Client: My target is a CENP-V/GFA domain-containing protein from Alphaproteobacteria: MTDARCSCGALALSLAGPPALVAACHCIDCQRRTGAPFGVGAFYPTDTVAISGRPKEFVRDGGSGAKVRNYFCPDCGSTVYWRADRLPAMIGVAVGAIADPKFRPPAMSVFEQSKHVWVEITDAEHFEQGSAAKASR

The starting nanobody is: QVQLVESGGGLVQPGGSLRLSCAASGFTVRSNLMTWVRQAPGKGPEWIAVIFPGGMTLRTDSTKGRFTISRDNAKNTLYLQMTSLKPEDTALYYCAKLFYEHFEIEYRGPGTQVTVSS

Modelled complex:
């Protein structure tokens, strides 16, 4: 069991089992969402996630017409999880909301075309765009 | 260049089984988020199953556990094992490589037709 929560604790998740994937994302949306140079998400099957509290939803376009729904605490502002309409069986959880320094590292680092040059994600597979083939370097 | 080519579809009787294959080139199936999607006549696309780089799989509840996604990393090939086929499974089935995070389709194949009819 892994727990995730917003800063104040009013929005919390209980996570059963391991995540299906952990990834660092450098896209501009993830930078703006986190207020940090990149975001790190852990993805769980929807049926392994128990949500408590009342999140506020922010909906954005995912780039090809499908929506991404970010869920944040209206009291403290922390975004804790999100859903993509393209794959409703999965919930993305902010690794920062898990706040466990021993949590497993990202296996992938995506949208590196927007990565800050001083950021380095070690031991991950690197992609210039989503999970497409690595860019030539 | 990236290519996905499906095969293994055809006409099958209700209750039958098929195994669909999706041969990939230009990227490695093992390292990517891969899915099977079907589109029945007059309906929108329906995701069927997904396999993650670490090997975890998920499948839609609508097929009641009758369809299983798998891969053969040595052959760089994705599979969909279909059993207990029903007429409502008639559709064009295609494999796709998904973007991470919002799971948009990055590449898909042309699909293989599955027709379940007596």
């Amino acid at each position: 069991m892994t727990d995730a929560r917003c800063s104040c604790g009013a929005l919390a998740l209980s996570l059963a089992g391991p995540p299906a994937l952990v990834a660092a994302c450098h896209c501009i949306d993830c930078q703006r969402r986190t207020g940090a140079p990149f975001g790190v998400g852990a993805f769980y099957p929807t049926d392994t996630v128990a949500i408590s509290g009342r999140p506020k939803e922010f909906v954005r376009d995912g780039g090809s017409g499908a929506k991404v729904r970010n869920y944040f605490c209206p009291d403290c502002g922390s975004t804790v999880y999100w859903r993509a309409d393209r794959l409703p069986a999965m919930i993305g959880v902010a690794v920062g909301a898990i706040a466990d320094p021993k949590f497993r590292p990202p296996a992938m680092s995506v949208f590196e075309q927007s990565k800050h040059v001083w950021v380095e994600i070690t031991d991950a597979e690197h992609f210039e765009q989503g999970s497409a083939a690595k860019a030539s370097r | 260049q990236v290519q996905l080519v499906e095969s293994g579809g055809g006409l099958v009787q209700p209750g039958g089984s098929l195994r669909l294959s999706c041969a990939a080139s230009g990227f490695t199936v093992r390292s990517n988020l891969m899915t099977w999607v079907r589109q029945a006549p007059g309906k929108g696309p329906e995701w069927i199953a997904v396999i993650f780089p670490g090997g975890m799989t998920l499948r839609t509840d609508s097929t009641k556990g009758r369809f299983t996604i798998s891969r053969d990393n040595a052959k760089n090939t994705l599979y969909l094992q279909m059993t207990s086929l029903k007429p409502e499974d008639t559709a064009l089935y295609y494999c796709a490589k998904l973007f991470y995070e919002h799971f948009e389709i990055e590449y898909r194949g042309p699909g293989t037709q599955v027709t379940v009819s007596s």

What does the site look like?

Consultant: It is largely a hydrophobic strand surface, including target Ala23, Phe43 and Met90, with loops and helices alongside. The binder's CDR3 makes most contacts, helped by CDR2 and framework Trp47. Numbering is sequential along each chain, not an antibody scheme. Every structure and binding verdict here is predicted, not measured.

Client: What does F103L do in CDR3?

Consultant: Computed binding goes down. Binder Phe103 sits against target Phe43, Ala84, Arg86, Leu87 and Met90. Leucine cannot be placed reliably, so poorer filling of this mostly greasy patch is only an inference.

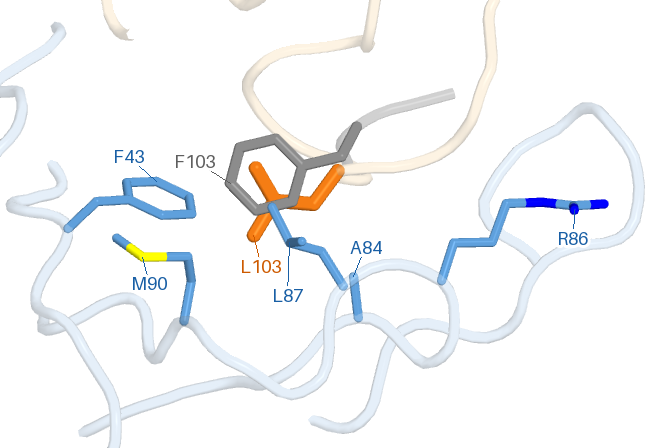
F103L beside target Phe43, Leu87 and Met90, with the old side chain gray, the new one orange and target residues blue. The close-ups each come from a single predicted structure, whose polar contacts are dashed; the discussion ignores those that don't recur across predictions.

Client: And E104D, next door?

Consultant: The prediction is about level. The shorter acid trades a salt bridge to target Arg86 and a hydrogen bond to Ser64 for contact with Gly62 and a bond to the Gly63 backbone. Binder Glu101 gains a salt bridge to target Arg33, perhaps compensating. The start remains the template, meaning the best design so far.

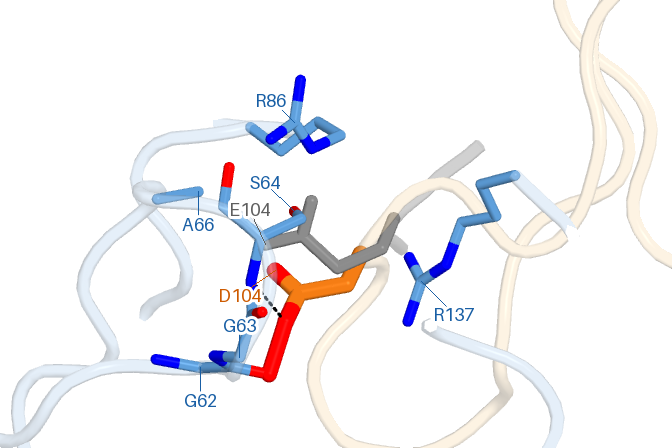
E104D with target Gly62, Gly63, Ser64 and Arg86.

Client: How does K97R, also in CDR3, fare?

Consultant: Computed binding hardly moves, so the template stays. Arginine keeps the charge and the contact with target Ala132, but loses lysine's hydrogen bond to the Ser131 backbone.

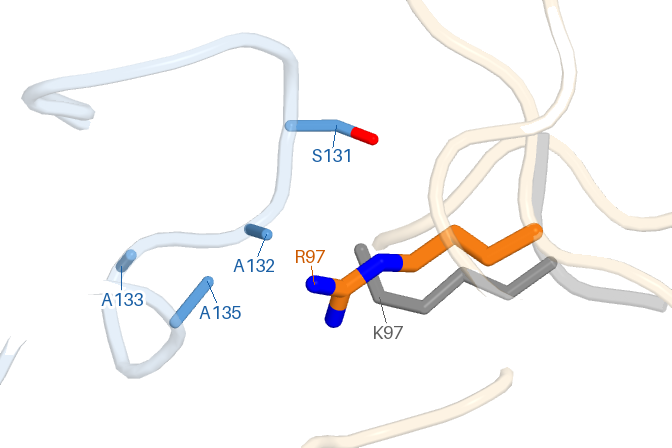
K97R with target Ser131 and Ala132.

Client: What about K97Q?

Consultant: The modelled interface improves, and this candidate becomes the template. Glutamine also touches target Ala132 and hydrogen-bonds to Ser131, while binder Glu101 gains contact with target Cys30. A neutral amide may suit this spot better than either positive side chain.

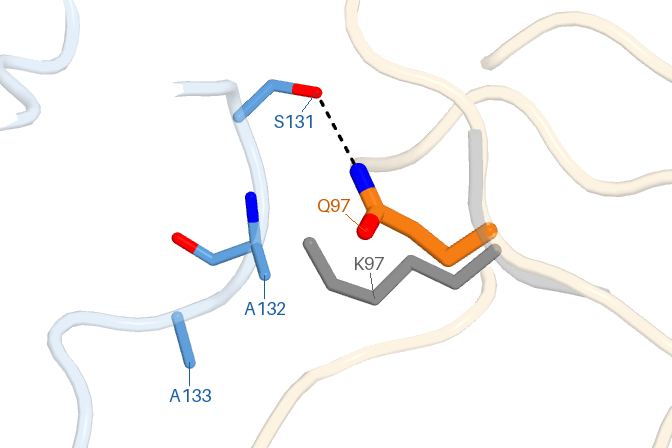
K97Q with target Ser131, Ala132 and Ala133.

Client: With Gln97 in place, what does E101W do in mid-CDR3?

Consultant: The calculation has no clear preference, and glutamate stays. Tryptophan extends beyond target Cys25 and Cys30 to Ala23, Val40, Gly41, Phe43 and Trp82. However, binder His102 loses target Arg60 and Val68, and binder Glu104 stops packing against target Ser64, which may cancel the gain.

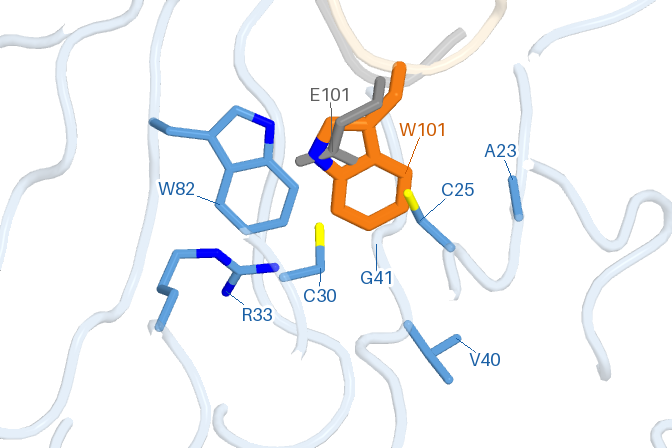
E101W with target Ala23, Cys25, Cys30 and Trp82.

Client: And E101L?

Consultant: It is disfavored by the calculation. Leucine keeps both target cysteines and adds Phe43 and Trp82, with a hydrogen bond from its backbone to the latter. These contacts don't explain the drop, but hydrophobicity alone seems insufficient.

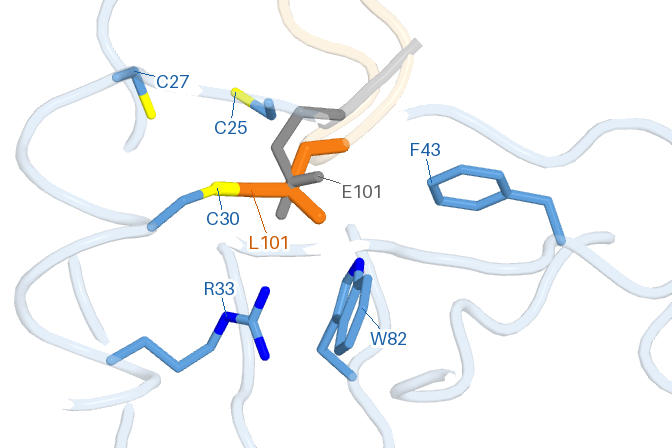
E101L with target Cys25, Cys30, Phe43 and Trp82.

Client: What happens one residue along, with H102Y?

Consultant: Computed binding is essentially unchanged, so histidine remains. Both polar rings hydrogen-bond to target Arg60 and lie against Val68, apparently doing the same job despite tyrosine's extra packing with Arg60.

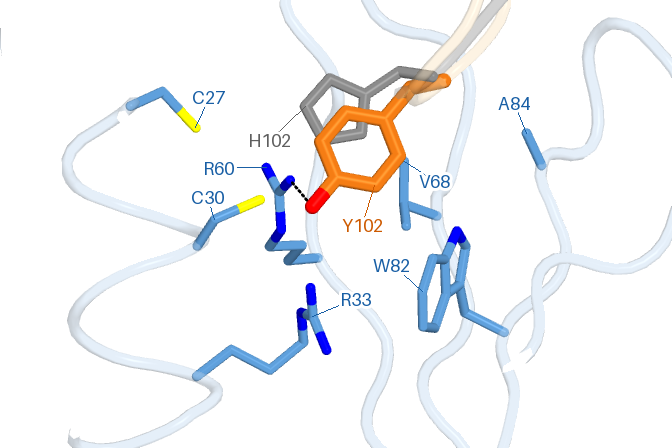
H102Y with target Arg60 and Val68.

Client: How does F103M compare with the template?

Consultant: The two are about even in the prediction, and phenylalanine stays. Methionine retains target Phe43, Ala84 and Leu87, though not Met90. Its long, flexible chain may follow this patch better than branched leucine can.

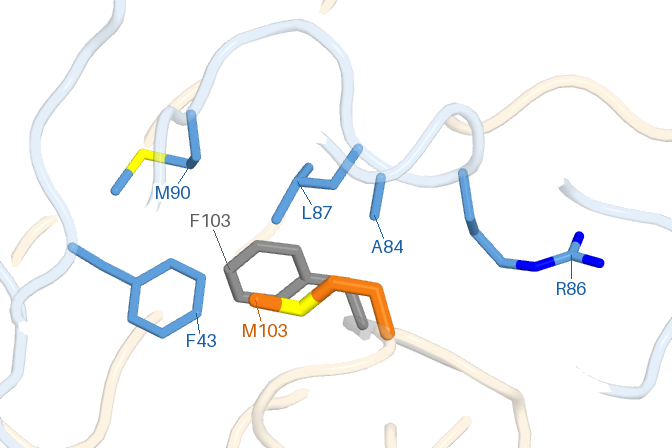
F103M with target Phe43, Ala84, Leu87 and Met90.

Client: And Y100L, in the same loop?

Consultant: The modelled interface holds steady, leaving the template as it is. Leucine keeps target Leu21, Ala23 and Met108 while giving up Val110 and Ser131. Nonpolar contact seems enough in this setting, though gains elsewhere may help.

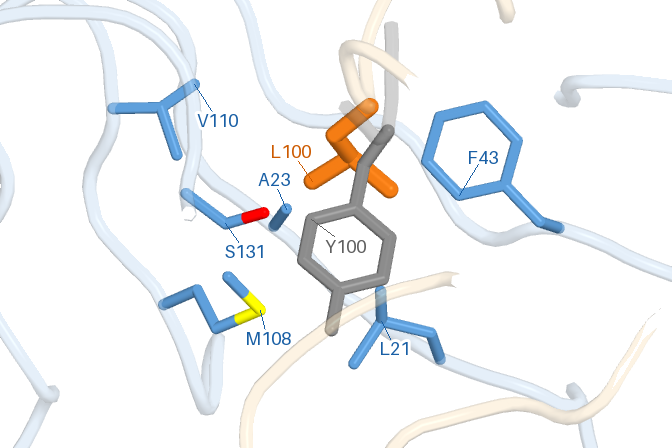
Y100L with target Leu21, Ala23, Met108 and Val110.

Client: What does F103V give?

Consultant: The modelled interface deteriorates. There is no dependable placement for valine, which is plausibly too short to span target Phe43, Ala84 and Leu87 as phenylalanine and methionine do.

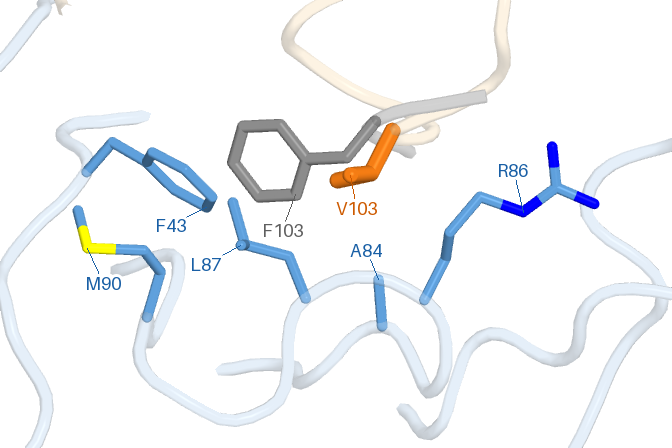
F103V with target Phe43, Ala84, Leu87 and Met90.

Client: What about E101F?

Consultant: Computed binding goes up sharply, making this the template. Where glutamate meets target Cys25 and Cys30, phenylalanine also reaches Ala23, Val40, Gly41, Phe43 and Trp82. Elsewhere, binder Val50 gains target Leu87, binder Tyr100 gains target Phe127, and binder Asn32 moves its hydrogen bond from target Ser131 to the Ala133 backbone.

An aromatic ring seems to suit this nonpolar pocket. Tryptophan touches the same residues without benefit, so the smaller ring may fit with less disturbance: here binder His102 loses target Val68 but keeps its bond to Arg60.

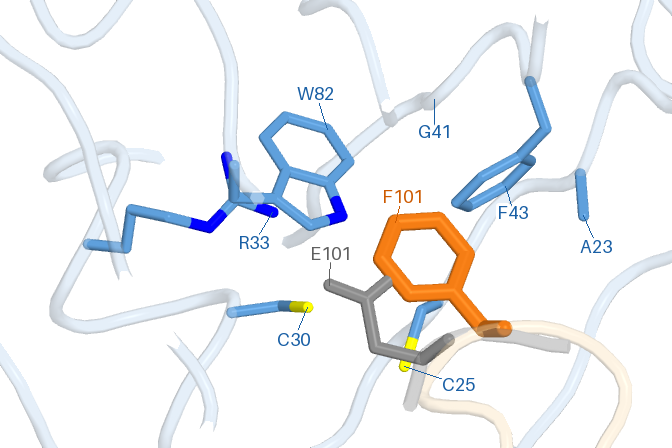
E101F with target Ala23, Cys25, Cys30, Phe43 and Trp82.

Client: On that template, how does Y100N do?

Consultant: The calculation disfavors it. Binder Tyr100 now rests against target Met108, Val110, Phe127 and Ser131, and hydrogen-bonds to the backbones of Gly130 and Ala132. Asparagine touches only target Leu21 and Met108, and is probably too small and polar for this surface.

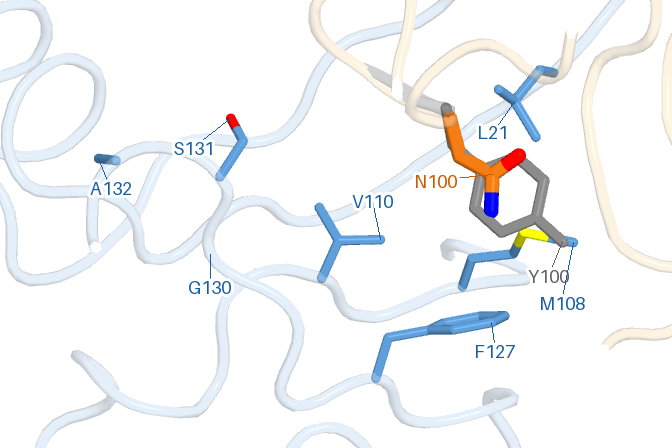
Y100N with target Leu21, Met108, Val110 and Phe127.

Client: And V50I, in CDR2?

Consultant: Computed binding goes down. Either side chain touches target Leu87, so the local contacts offer no explanation. Binder Glu104 does lose its hydrogen bond to the target Ser64 backbone, suggesting that the extra bulk may shift the fit.

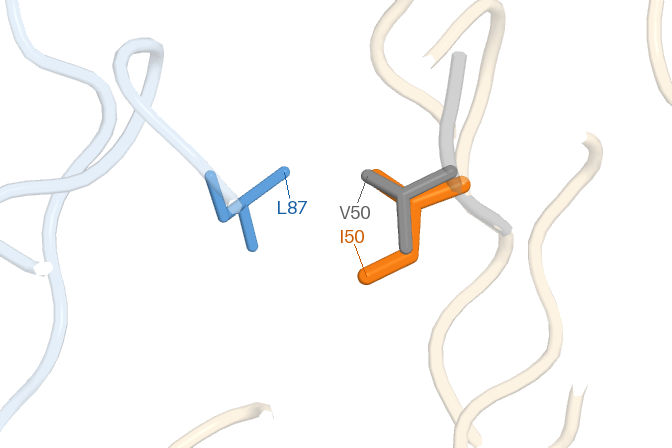
V50I with target Leu87.

Client: Back in CDR3, what does F99D do?

Consultant: This substitution is favored by the calculation and joins the template. Aspartate meets target Phe111 and Gly130, just as phenylalanine does. Binder His102 gains target Cys25 and Phe111, and binder Glu106 gains target Gly130, although binder Glu104 loses packing with target Ser64. The smaller residue may let its neighbors settle closer.

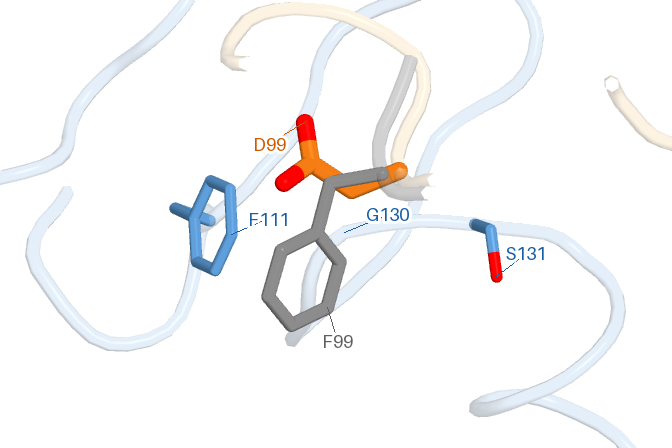
F99D with target Phe111, Gly130 and Ser131.

Client: How does F101T fare?

Consultant: The modelled interface deteriorates. Threonine keeps target Cys25 and Phe43 and adds Val110, but loses Ala23, Cys30, Gly41 and Trp82, presumably leaving much of the pocket empty.

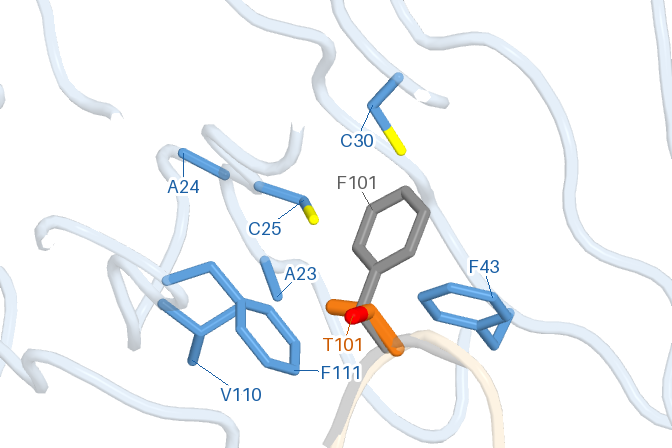
F101T with target Ala23, Cys25, Cys30, Phe43 and Val110.

Client: And F52M, in CDR2?

Consultant: Computed binding is about the same, so phenylalanine is retained. Methionine holds target Met90 but lets go of Ala20. New CDR3 contacts with target Arg86 and Ser64 may offset that loss.

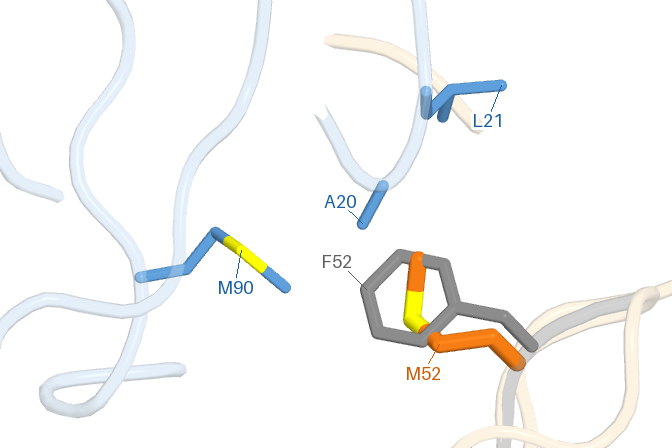
F52M with target Ala20, Leu21 and Met90.

Client: Which candidate ranks highest overall?

Consultant: The one carrying K97Q, F99D and E101F, whose interface is confidently modelled and predicted to be far better than the start: QVQLVESGGGLVQPGGSLRLSCAASGFTVRSNLMTWVRQAPGKGPEWIAVIFPGGMTLRTDSTKGRFTISRDNAKNTLYLQMTSLKPEDTALYYCAQLDYFHFEIEYRGPGTQVTVSS

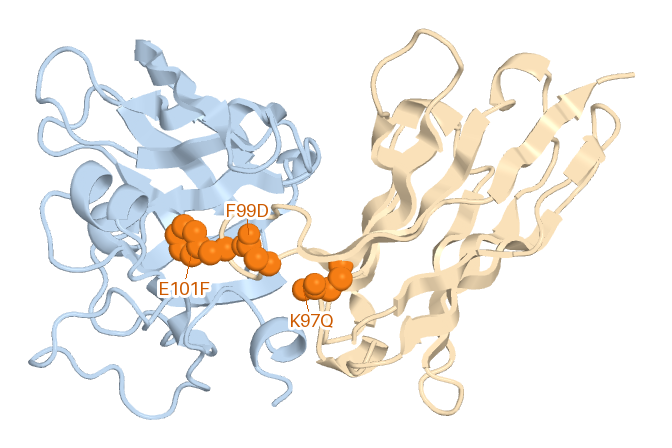
The final complex, with the target pale blue, the binder pale orange, and the K97Q, F99D and E101F side chains as orange spheres.

Client: So what does this target want from a binder?

Consultant: The predictions favor a hydrophobic CDR3 center. Binder position 101 does best with phenylalanine, among target Cys25, Phe43 and Trp82. Binder 103 takes phenylalanine or methionine against target Phe43 and Leu87. Binder 100 suits tyrosine near target Met108, with leucine tolerated at least alongside Glu101.

Around that center, they favor neutral Gln97 bonding to target Ser131, small Asp99, and a hydrogen-bonding ring at binder 102 facing target Arg60. Binder Trp47, Val50, Phe52 and Leu58 supply nonpolar support.

They argue against leucine or valine at 103, leucine or threonine at 101, asparagine at 100 and isoleucine at 50. Shape appears to matter more than simply adding contacts, so judge each substitution by what happens to its neighbors too.